Q: The target is a DUF6879 domain-containing protein from Pseudonocardiaceae.

Target sequence: MTRLHFAIEDFAALFDTVRRSSWRWECQGFYAIDAGELDSWLAGEAVPSTAEDEAWEEYVRGLRAAGIPFERLRVLADPPTDYERWMLAVTDRSLDIGEDVRWVDRSVVARLGDAPAYDYYIFDDDRVLLLEFDDVKNLTGLVLDDGPDVVARHQRWRDIVWPHAVPHVEMVNARK

Starting minibinder: ESEFRVYFEGNDNEVIIRILLKRGDRPSEYYFELKKDEDGDIYVTLIRSSDDDEEDEREVFAFLIRILRR

A model of the two together, with the target as the first chain:
Amino acid sequence: MTRLHFAIEDFAALFDTVRRSSWRWECQGFYAIDAGELDSWLAGEAVPSTAEDEAWEEYVRGLRAAGIPFERLRVLADPPTDYERWMLAVTDRSLDIGEDVRWVDRSVVARLGDAPAYDYYIFDDDRVLLLEFDDVKNLTGLVLDDGPDVVARHQRWRDIVWPHAVPHVEMVNARK
Amino acid sequence: ESEFRVYFEGNDNEVIIRILLKRGDRPSEYYFELKKDEDGDIYVTLIRSSDDDEEDEREVFAFLIRILRR
């Protein structure tokens, strides 16, 4: 079982290898890359799109056009944090481009037990991309692992938690 | 219409992989350094390229991952 370590600059290239599916476990509760946009949103200020935003959207629309599922599970506290309120408010953009974003309550995750404390993707059901974060939630590294036991363990968590996930539209509607 | 040629140089712990990508008459070269640590983990770094084209770089990277997986 060989683990391949990449720099964060290689993230786009790793996404380019996806051919059949992508599923993401997103559990850090805050990500440093979002801090500026969150601050602007809390201040009631408009946040313009960046070139990086546009590139991401083009990529995801391409996957949708090819019929490749792009799924993401996010954890939501009750009551939600300021960050989570911002995420709820902006996730419609992700849906518009083809992401299937769903939410699971933190209390449900706790009840299920043994949730990974780190983020990851399952690509094509045959490899896992592990995301490494520092103490202040900056992404610092990427680890690709296609070991059968590693893939199976991460698929097992997906299979446990995904049935409890509430699609974004339903989550937003329930809170109105 | 992409053609790849791959060359390896180094030892068990440190390998340079040179990948030649040719699209029609347009050649480009990419050099990746692979370093293995004591746990067998491999650290992959693009150390040199002859081309700034992001799409070509991503295609070469995808090819590299394909040949490194079994």
């Amino acid at each position: 079982m060989t683990r391949l370590h990449f720099a964060i600059e290689d993230f786009a290239a790793l996404f380019d290898t996806v051919r059949r599916s992508s599923w993401r476990w997103e559990c850090q509760g805050f990500y440093a890359i979002d801090a500026g946009e969150l601050d602007s949103w809390l201040a009631g200020e408009a946040v313009p799109s960046t070139a990086e935003d546009e590139a991401w959207e083009e990529y995801v629309r391409g996957l949708r056009a090819a019929g490749i599922p792009f799924e993401r599970l996010r954890v939501l506290a009750d009551p939600p944090t300021d960050y989570e309120r911002w995420m709820l408010a902006v996730t419609d953009r992700s849906l518009d481009i083809g992401e299937d974003v769903r939410w699971v309550d933190r209390s449900v995750v706790a009840r299920l037990g043994d949730a990974p404390a780190y983020d990851y993707y399952i690509f094509d059901d045959d490899r896992v991309l592990l995301l490494e974060f520092d103490d202040v939630k900056n992404l610092t590294g990427l680890v690709l692992d296609d070991g059968p036991d590693v893939v199976a363990r991460h698929q097992r968590w997906r299979d446990i938690v995904w049935p409890h996930a509430v699609p974004h539209v339903e989550m937003v509607n329930a809170r109105k | 219409e992409s053609e790849f040629r791959v060359y390896f140089e180094g030892n068990d712990n440190e390998v340079i992989i040179r990948i030649l990508l040719k699209r029609g008459d347009r050649p480009s070269e990419y050099y990746f350094e692979l370093k293995k640590d004591e746990d067998g983990d491999i650290y992959v770094t693009l150390i040199r390229s002859s081309d700034d084209d992001e799409e070509d770089e991503r295609e070469v990277f995808a090819f590299l991952i394909r040949i490194l997986r079994r």

A: Every structure and outcome here is a computed prediction; none comes from a binding measurement.

Q: What happens with the binder edits V44→F, F61→Y and R69→K?

A: The variant ranks far lower than the start, which remains the running best. Originally, V44 in the binder's fourth strand makes a backbone hydrogen bond to target H5 and touches F6. In the binder's helix, F61 covers target F6, D10, A13 and L14, while R69 forms salt bridges with target D126 and D146. The variant has no reliable placement, so the cause is unclear.

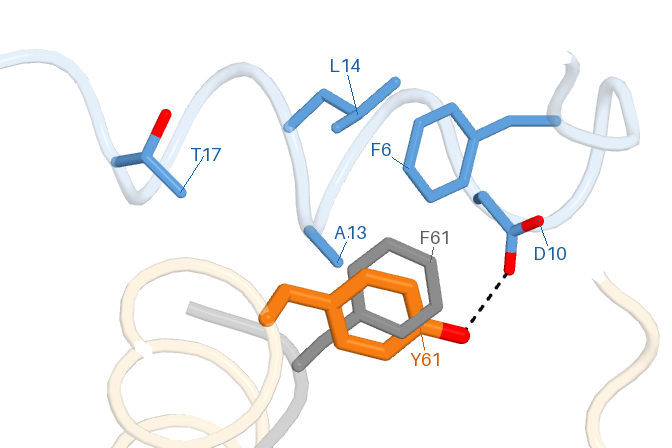
F61→Y is shown with the old side chain in gray, the new in orange, and target F6, D10, A13, L14 and T17 in blue. Throughout, dashed lines are the polar contacts of just the one model drawn; the description keeps to bonds found in a majority of the models.

Q: How about R26→I, in a loop, with F61→L?

A: Computed binding goes up, making this the running best. Position 26 has no lasting target contact either way. L61 keeps target F6, D10 and A13 but gives up L14, while binder R58 gains target A12 and binder I65 gains target T17. The smaller leucine may let the helix settle better, though the edits' effects cannot be separated.

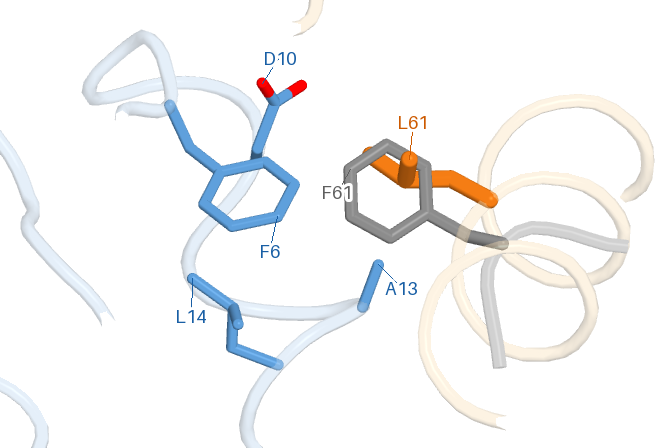
F61→L appears beside target F6, D10, A13 and L14.

Q: What do I42→F, in the fourth strand, and R58→V, in the helix, do?

A: The modelled interaction gets weaker, so neither is kept. F42 preserves the backbone hydrogen bonds to target R3 and H5 but loses isoleucine's contact with L4. V58 still touches target A12, A13 and D16, but cannot form arginine's salt bridge to D16. Either loss could matter.

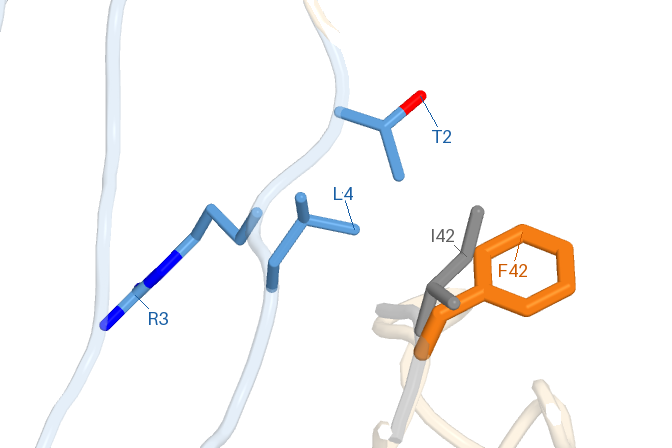
I42→F is drawn with target T2, R3 and L4.

Q: And I42→E with the helix edit A62→L?

A: This ranks far below the running best and is dropped. I42 lay against target T2 and L4, and A62 against target A13; now no dependable complex emerges. Plausibly a charge suits the greasy L4 poorly, or leucine overfills alanine's space.

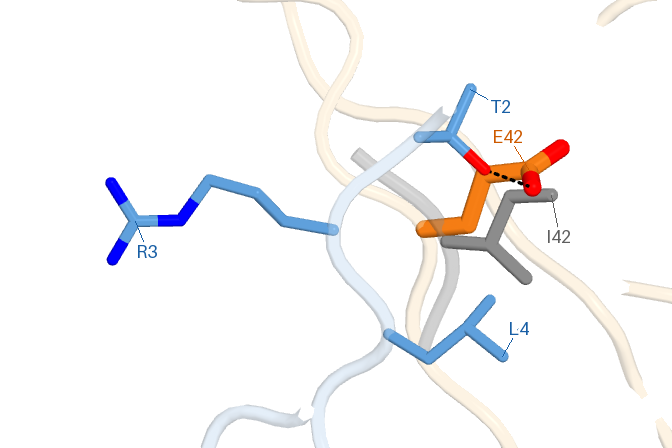
Target T2, R3 and L4 are shown around I42→E.

Q: What comes of V44→I and A62→H?

A: Computed binding goes down sharply, and both are discarded. I44 adds target L4 to valine's contacts. H62 hydrogen-bonds to the backbone of target A13 and reaches D16 and T17, but binder I65 loses target L14 and T17. The larger histidine may be holding the helix away.

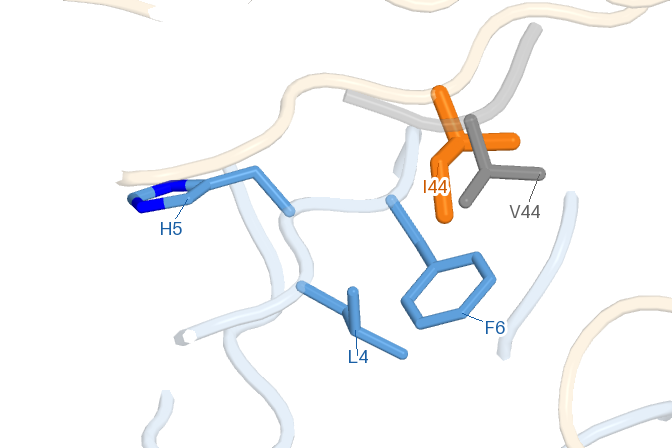
V44→I sits beside target L4, H5 and F6.

Q: How does D41→E, in the fourth strand, fare with I65→Y and R66→L in the helix?

A: It ranks much lower, leaving the running best unchanged. D41 had a salt bridge to target R3 and a hydrogen bond to H5, I65 rested on target F6, L14 and T17, and R66 touched target T17. The variant's position is too uncertain to show what replaces these contacts.

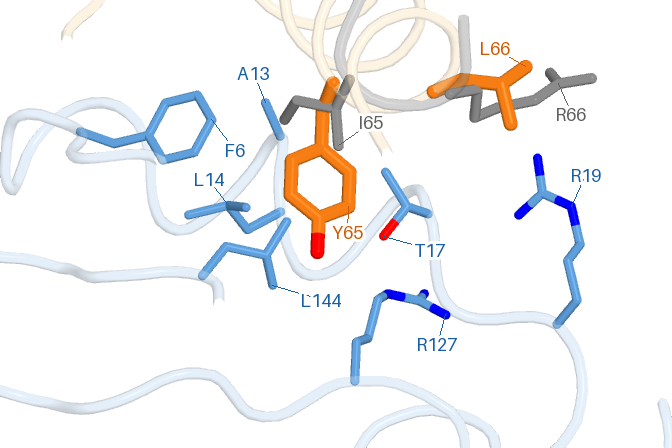
R66→L and I65→Y are overlaid on the earlier design's pose, near target F6, L14, T17 and R19.

Q: What about two helix edits, E54→K and R66→I?

A: The modelled interaction gets stronger, and both carry forward. Position 54 makes no persistent target contact before or after. R66 touched target T17 but sat near the similarly positive R19, whereas I66 only grazes them. Relief of charge repulsion is a reasonable guess, though E54→K could contribute.

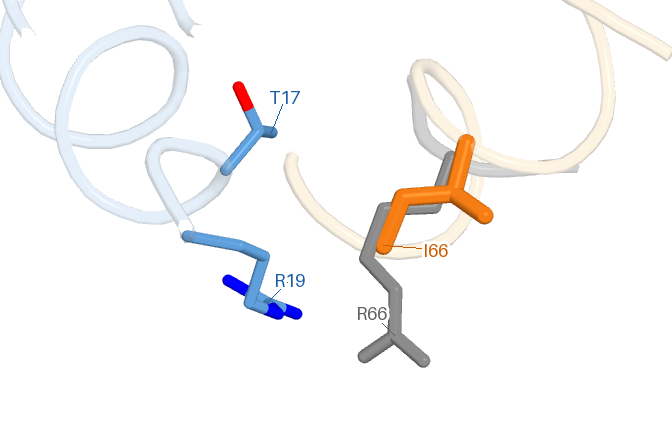
R66→I is shown with target T17 and R19.

Q: Suppose the helix takes A62→L and L68→R?

A: Computed binding falls steeply, so neither stays. A62 met target A13 and L68 met target L4, but the variant finds no convincing arrangement. Arginine puts a charge at a hydrophobic contact, and leucine at 62 may again be too large.

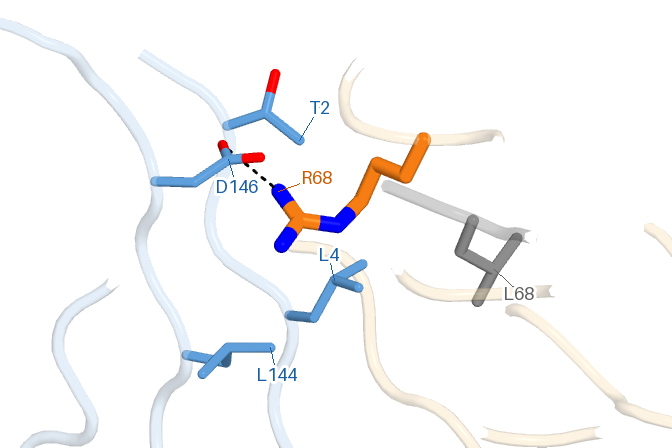
L68→R appears with target T2, L4, L144 and D146.

Q: What follows from the strand edits I17→V and L46→F together with R69→M?

A: The variant ranks higher and becomes the running best. Positions 17 and 46 have no consistent target contact in either form. R69 paired with target D126 and D146 but lay near the positive R127. M69 gives up those salt bridges and nestles against target L4, R127, L144 and D146. Elsewhere, binder I66 gains target T17 and binder L61 loses target F6. A flexible, neutral chain may suit this patch of mixed charges and leucines, although R69→M is not isolated.

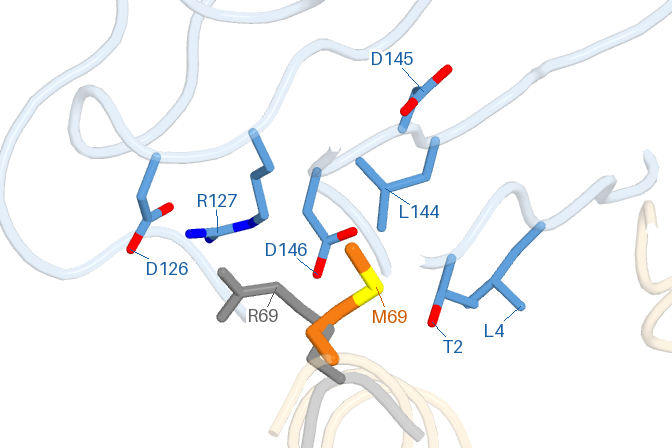
R69→M is drawn among target L4, D126, R127, L144 and D146.

Q: And R58→Y with A62→I?

A: The modelled interaction gets much weaker, and both are rejected. Y58 trades the salt bridge with target D16 for a hydrogen bond to D10. I62 extends beyond target A13 to F6 and L14. The binder shifts, with L61 losing target D10 and A13 and I65 losing target F6, so the new contacts seem to displace useful ones.

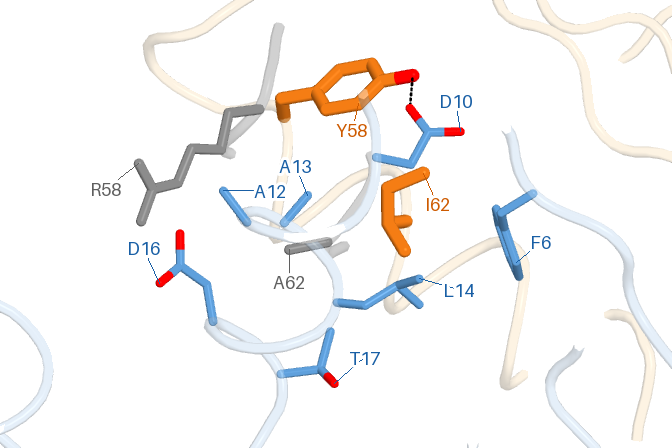
R58→Y and A62→I are shown near target F6, D10, A13, L14 and D16.

Q: How do L61→E, A62→T and I65→F compare?

A: They rank lower than the running best and are left behind. L61 touched target D10 and A13; E61 instead brings a negative charge near D10, which probably repels it. T62 hydrogen-bonds to the backbone of target A13, and F65 exchanges target T17 for D10. Binder M69 also loses target L4 and D146.

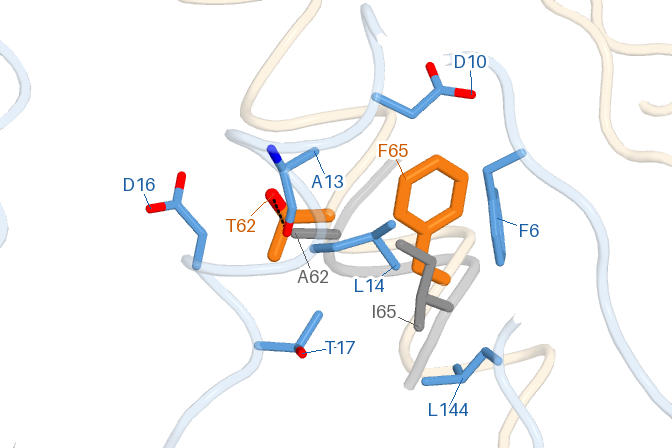
I65→F and A62→T appear with target F6, D10, A13, L14, D16 and T17.

Q: What about R58→F, L61→K and A62→M?

A: Computed binding goes far down, so none is retained. K61 gains a salt bridge to target D10, but F58 forfeits the one to target D16. M62 touches target D16 instead of A13. Farther along the helix, I66 loses target T17 and M69 loses target L4 and D146. The new charge pair apparently cannot offset these losses.

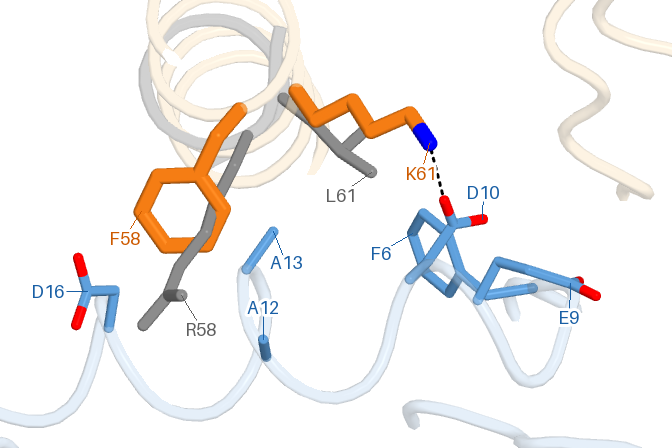
R58→F and L61→K are drawn beside target D10, A12, A13 and D16.

Q: What is the effect of D41→E, its strand neighbour Y43→F, and L61→F?

A: The modelled interaction weakens, and the running best stands. E41 keeps the salt bridge to target R3 and hydrogen bond to H5, but no longer lies snugly against R3. F43 touches target H5 as tyrosine did, and F61 regains target F6. However, binder I42 loses its backbone hydrogen bond to target R3, and binder A62 leaves target A13, suggesting a poorer fit for both strand and helix.

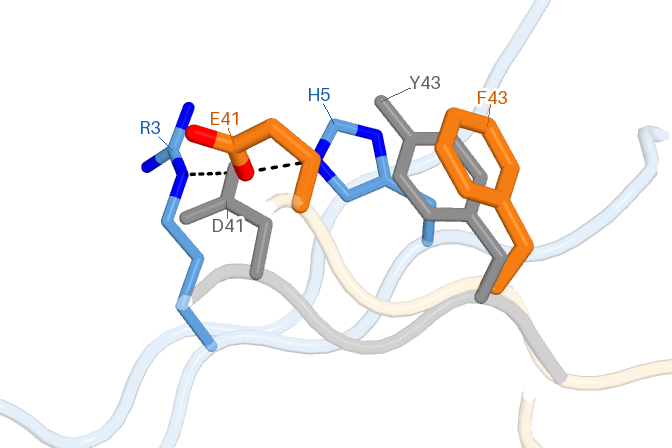
D41→E and Y43→F are shown with target R3 and H5.

Q: And Y43→H paired with I65→Y?

A: That variant ranks far lower and is set aside. H43 still meets target H5. Y65 keeps target T17 but abandons F6, A13 and L14 for L144 and a hydrogen bond to R127. Binder A62 and I66 lose their contacts too. Tyrosine may not fit the hydrophobic spot that isoleucine fills.

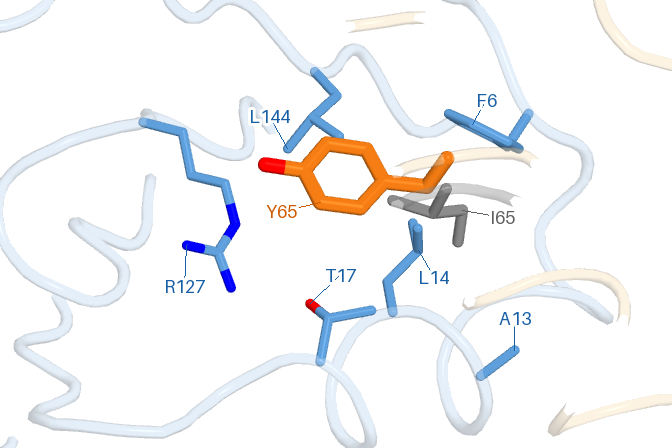
I65→Y appears among target F6, A13, L14, T17, R127 and L144.

Q: Where do V44→L and L68→N lead?

A: To a large drop in computed binding, so neither carries forward. L44 retains valine's contacts with target H5 and F6. L68 rested on target L4, but the polar N68 only brushes target T2 and L4. Binder D41 also loses its packing against target R3, and binder A62 and I65 come off target A13. Lost hydrophobic contact at 68 or extra bulk at 44 could be responsible.

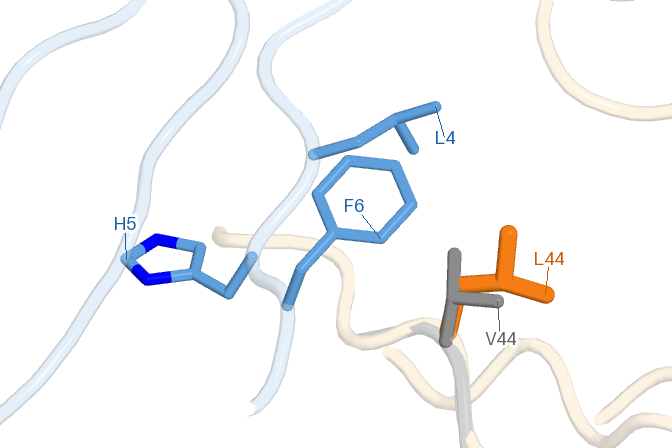
V44→L is drawn with target L4, H5 and F6.

Q: What if D41→E and L61→F come with I66→S?

A: The variant ranks lower and is not adopted. S66 gives up isoleucine's contact with target T17. As before, E41 keeps its polar contacts and F61 reaches target F6, while I42 loses its backbone bond to target R3 and A62 leaves target A13. The repetition points to the shared edits without distinguishing between them.

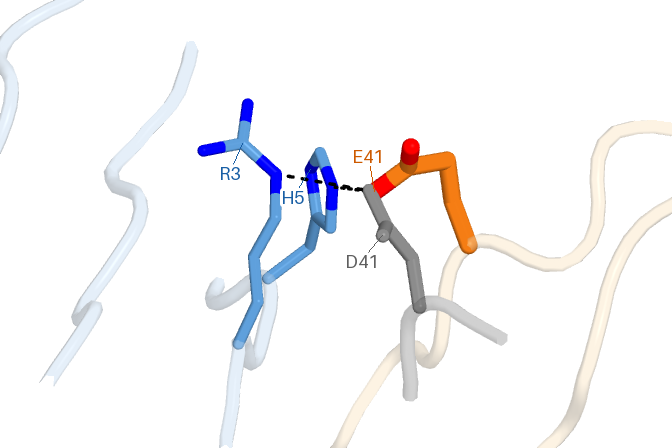
D41→E sits beside target R3 and H5.

Q: How about F4→L in the first strand, R48→G in the fourth and V60→A in the helix?

A: Computed binding stays about level, and the running best is kept. None of these positions holds a steady contact with the target before or after, which probably explains the tolerance.

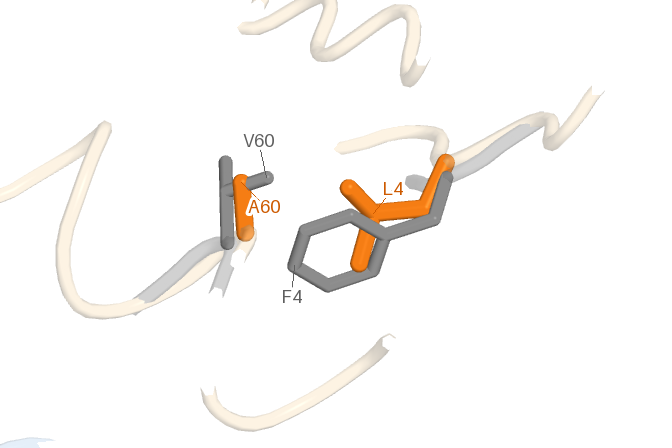
F4→L and V60→A are shown, with no target residue near enough to draw.

Q: Which design is best overall?

A: The one carrying I17→V, R26→I, L46→F, E54→K, F61→L, R66→I and R69→M. It ranks far higher than the start, and its interface is predicted with confidence.

Its sequence is: ESEFRVYFEGNDNEVIVRILLKRGDIPSEYYFELKKDEDGDIYVTFIRSSDDDKEDEREVLAFLIIILMR

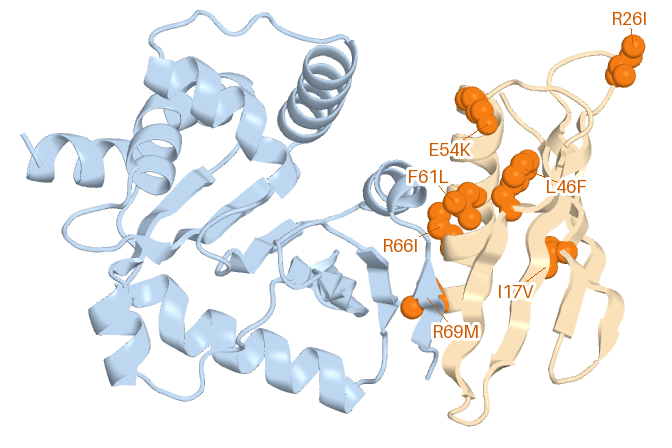
The whole complex shows the target in pale blue and the binder in pale orange, with side chains that differ from the start as orange spheres.

Q: What does this target want from a binder?

A: The predictions favor a strand paired with the target's strand, and a close-fitting helix alongside. Binder I42 and V44 supply backbone hydrogen bonds to target R3 and H5, with modest hydrophobic side chains against L4 and F6. The short acidic D41 engages target R3 and H5, and the aromatic Y43 leans on target H5.

On the binder's helix, they favor arginine at 58 for target D16, leucine at 61 and a small alanine at 62 over target A13, and isoleucine at 65 against target F6, L14 and T17. Leucine at 68 covers target L4, while neutral, hydrophobic residues at 66 and 69 appear to suit the surroundings of target R19 and R127.

They argue against enlarging binder positions 44 or 62, placing aromatics at 65, making 42 or 68 polar, losing the salt bridge at 58, and bringing like charges together. Every variant combines edits, so these preferences remain inferences, but new hydrogen bonds and salt bridges repeatedly fail to raise predicted binding when existing packing is lost.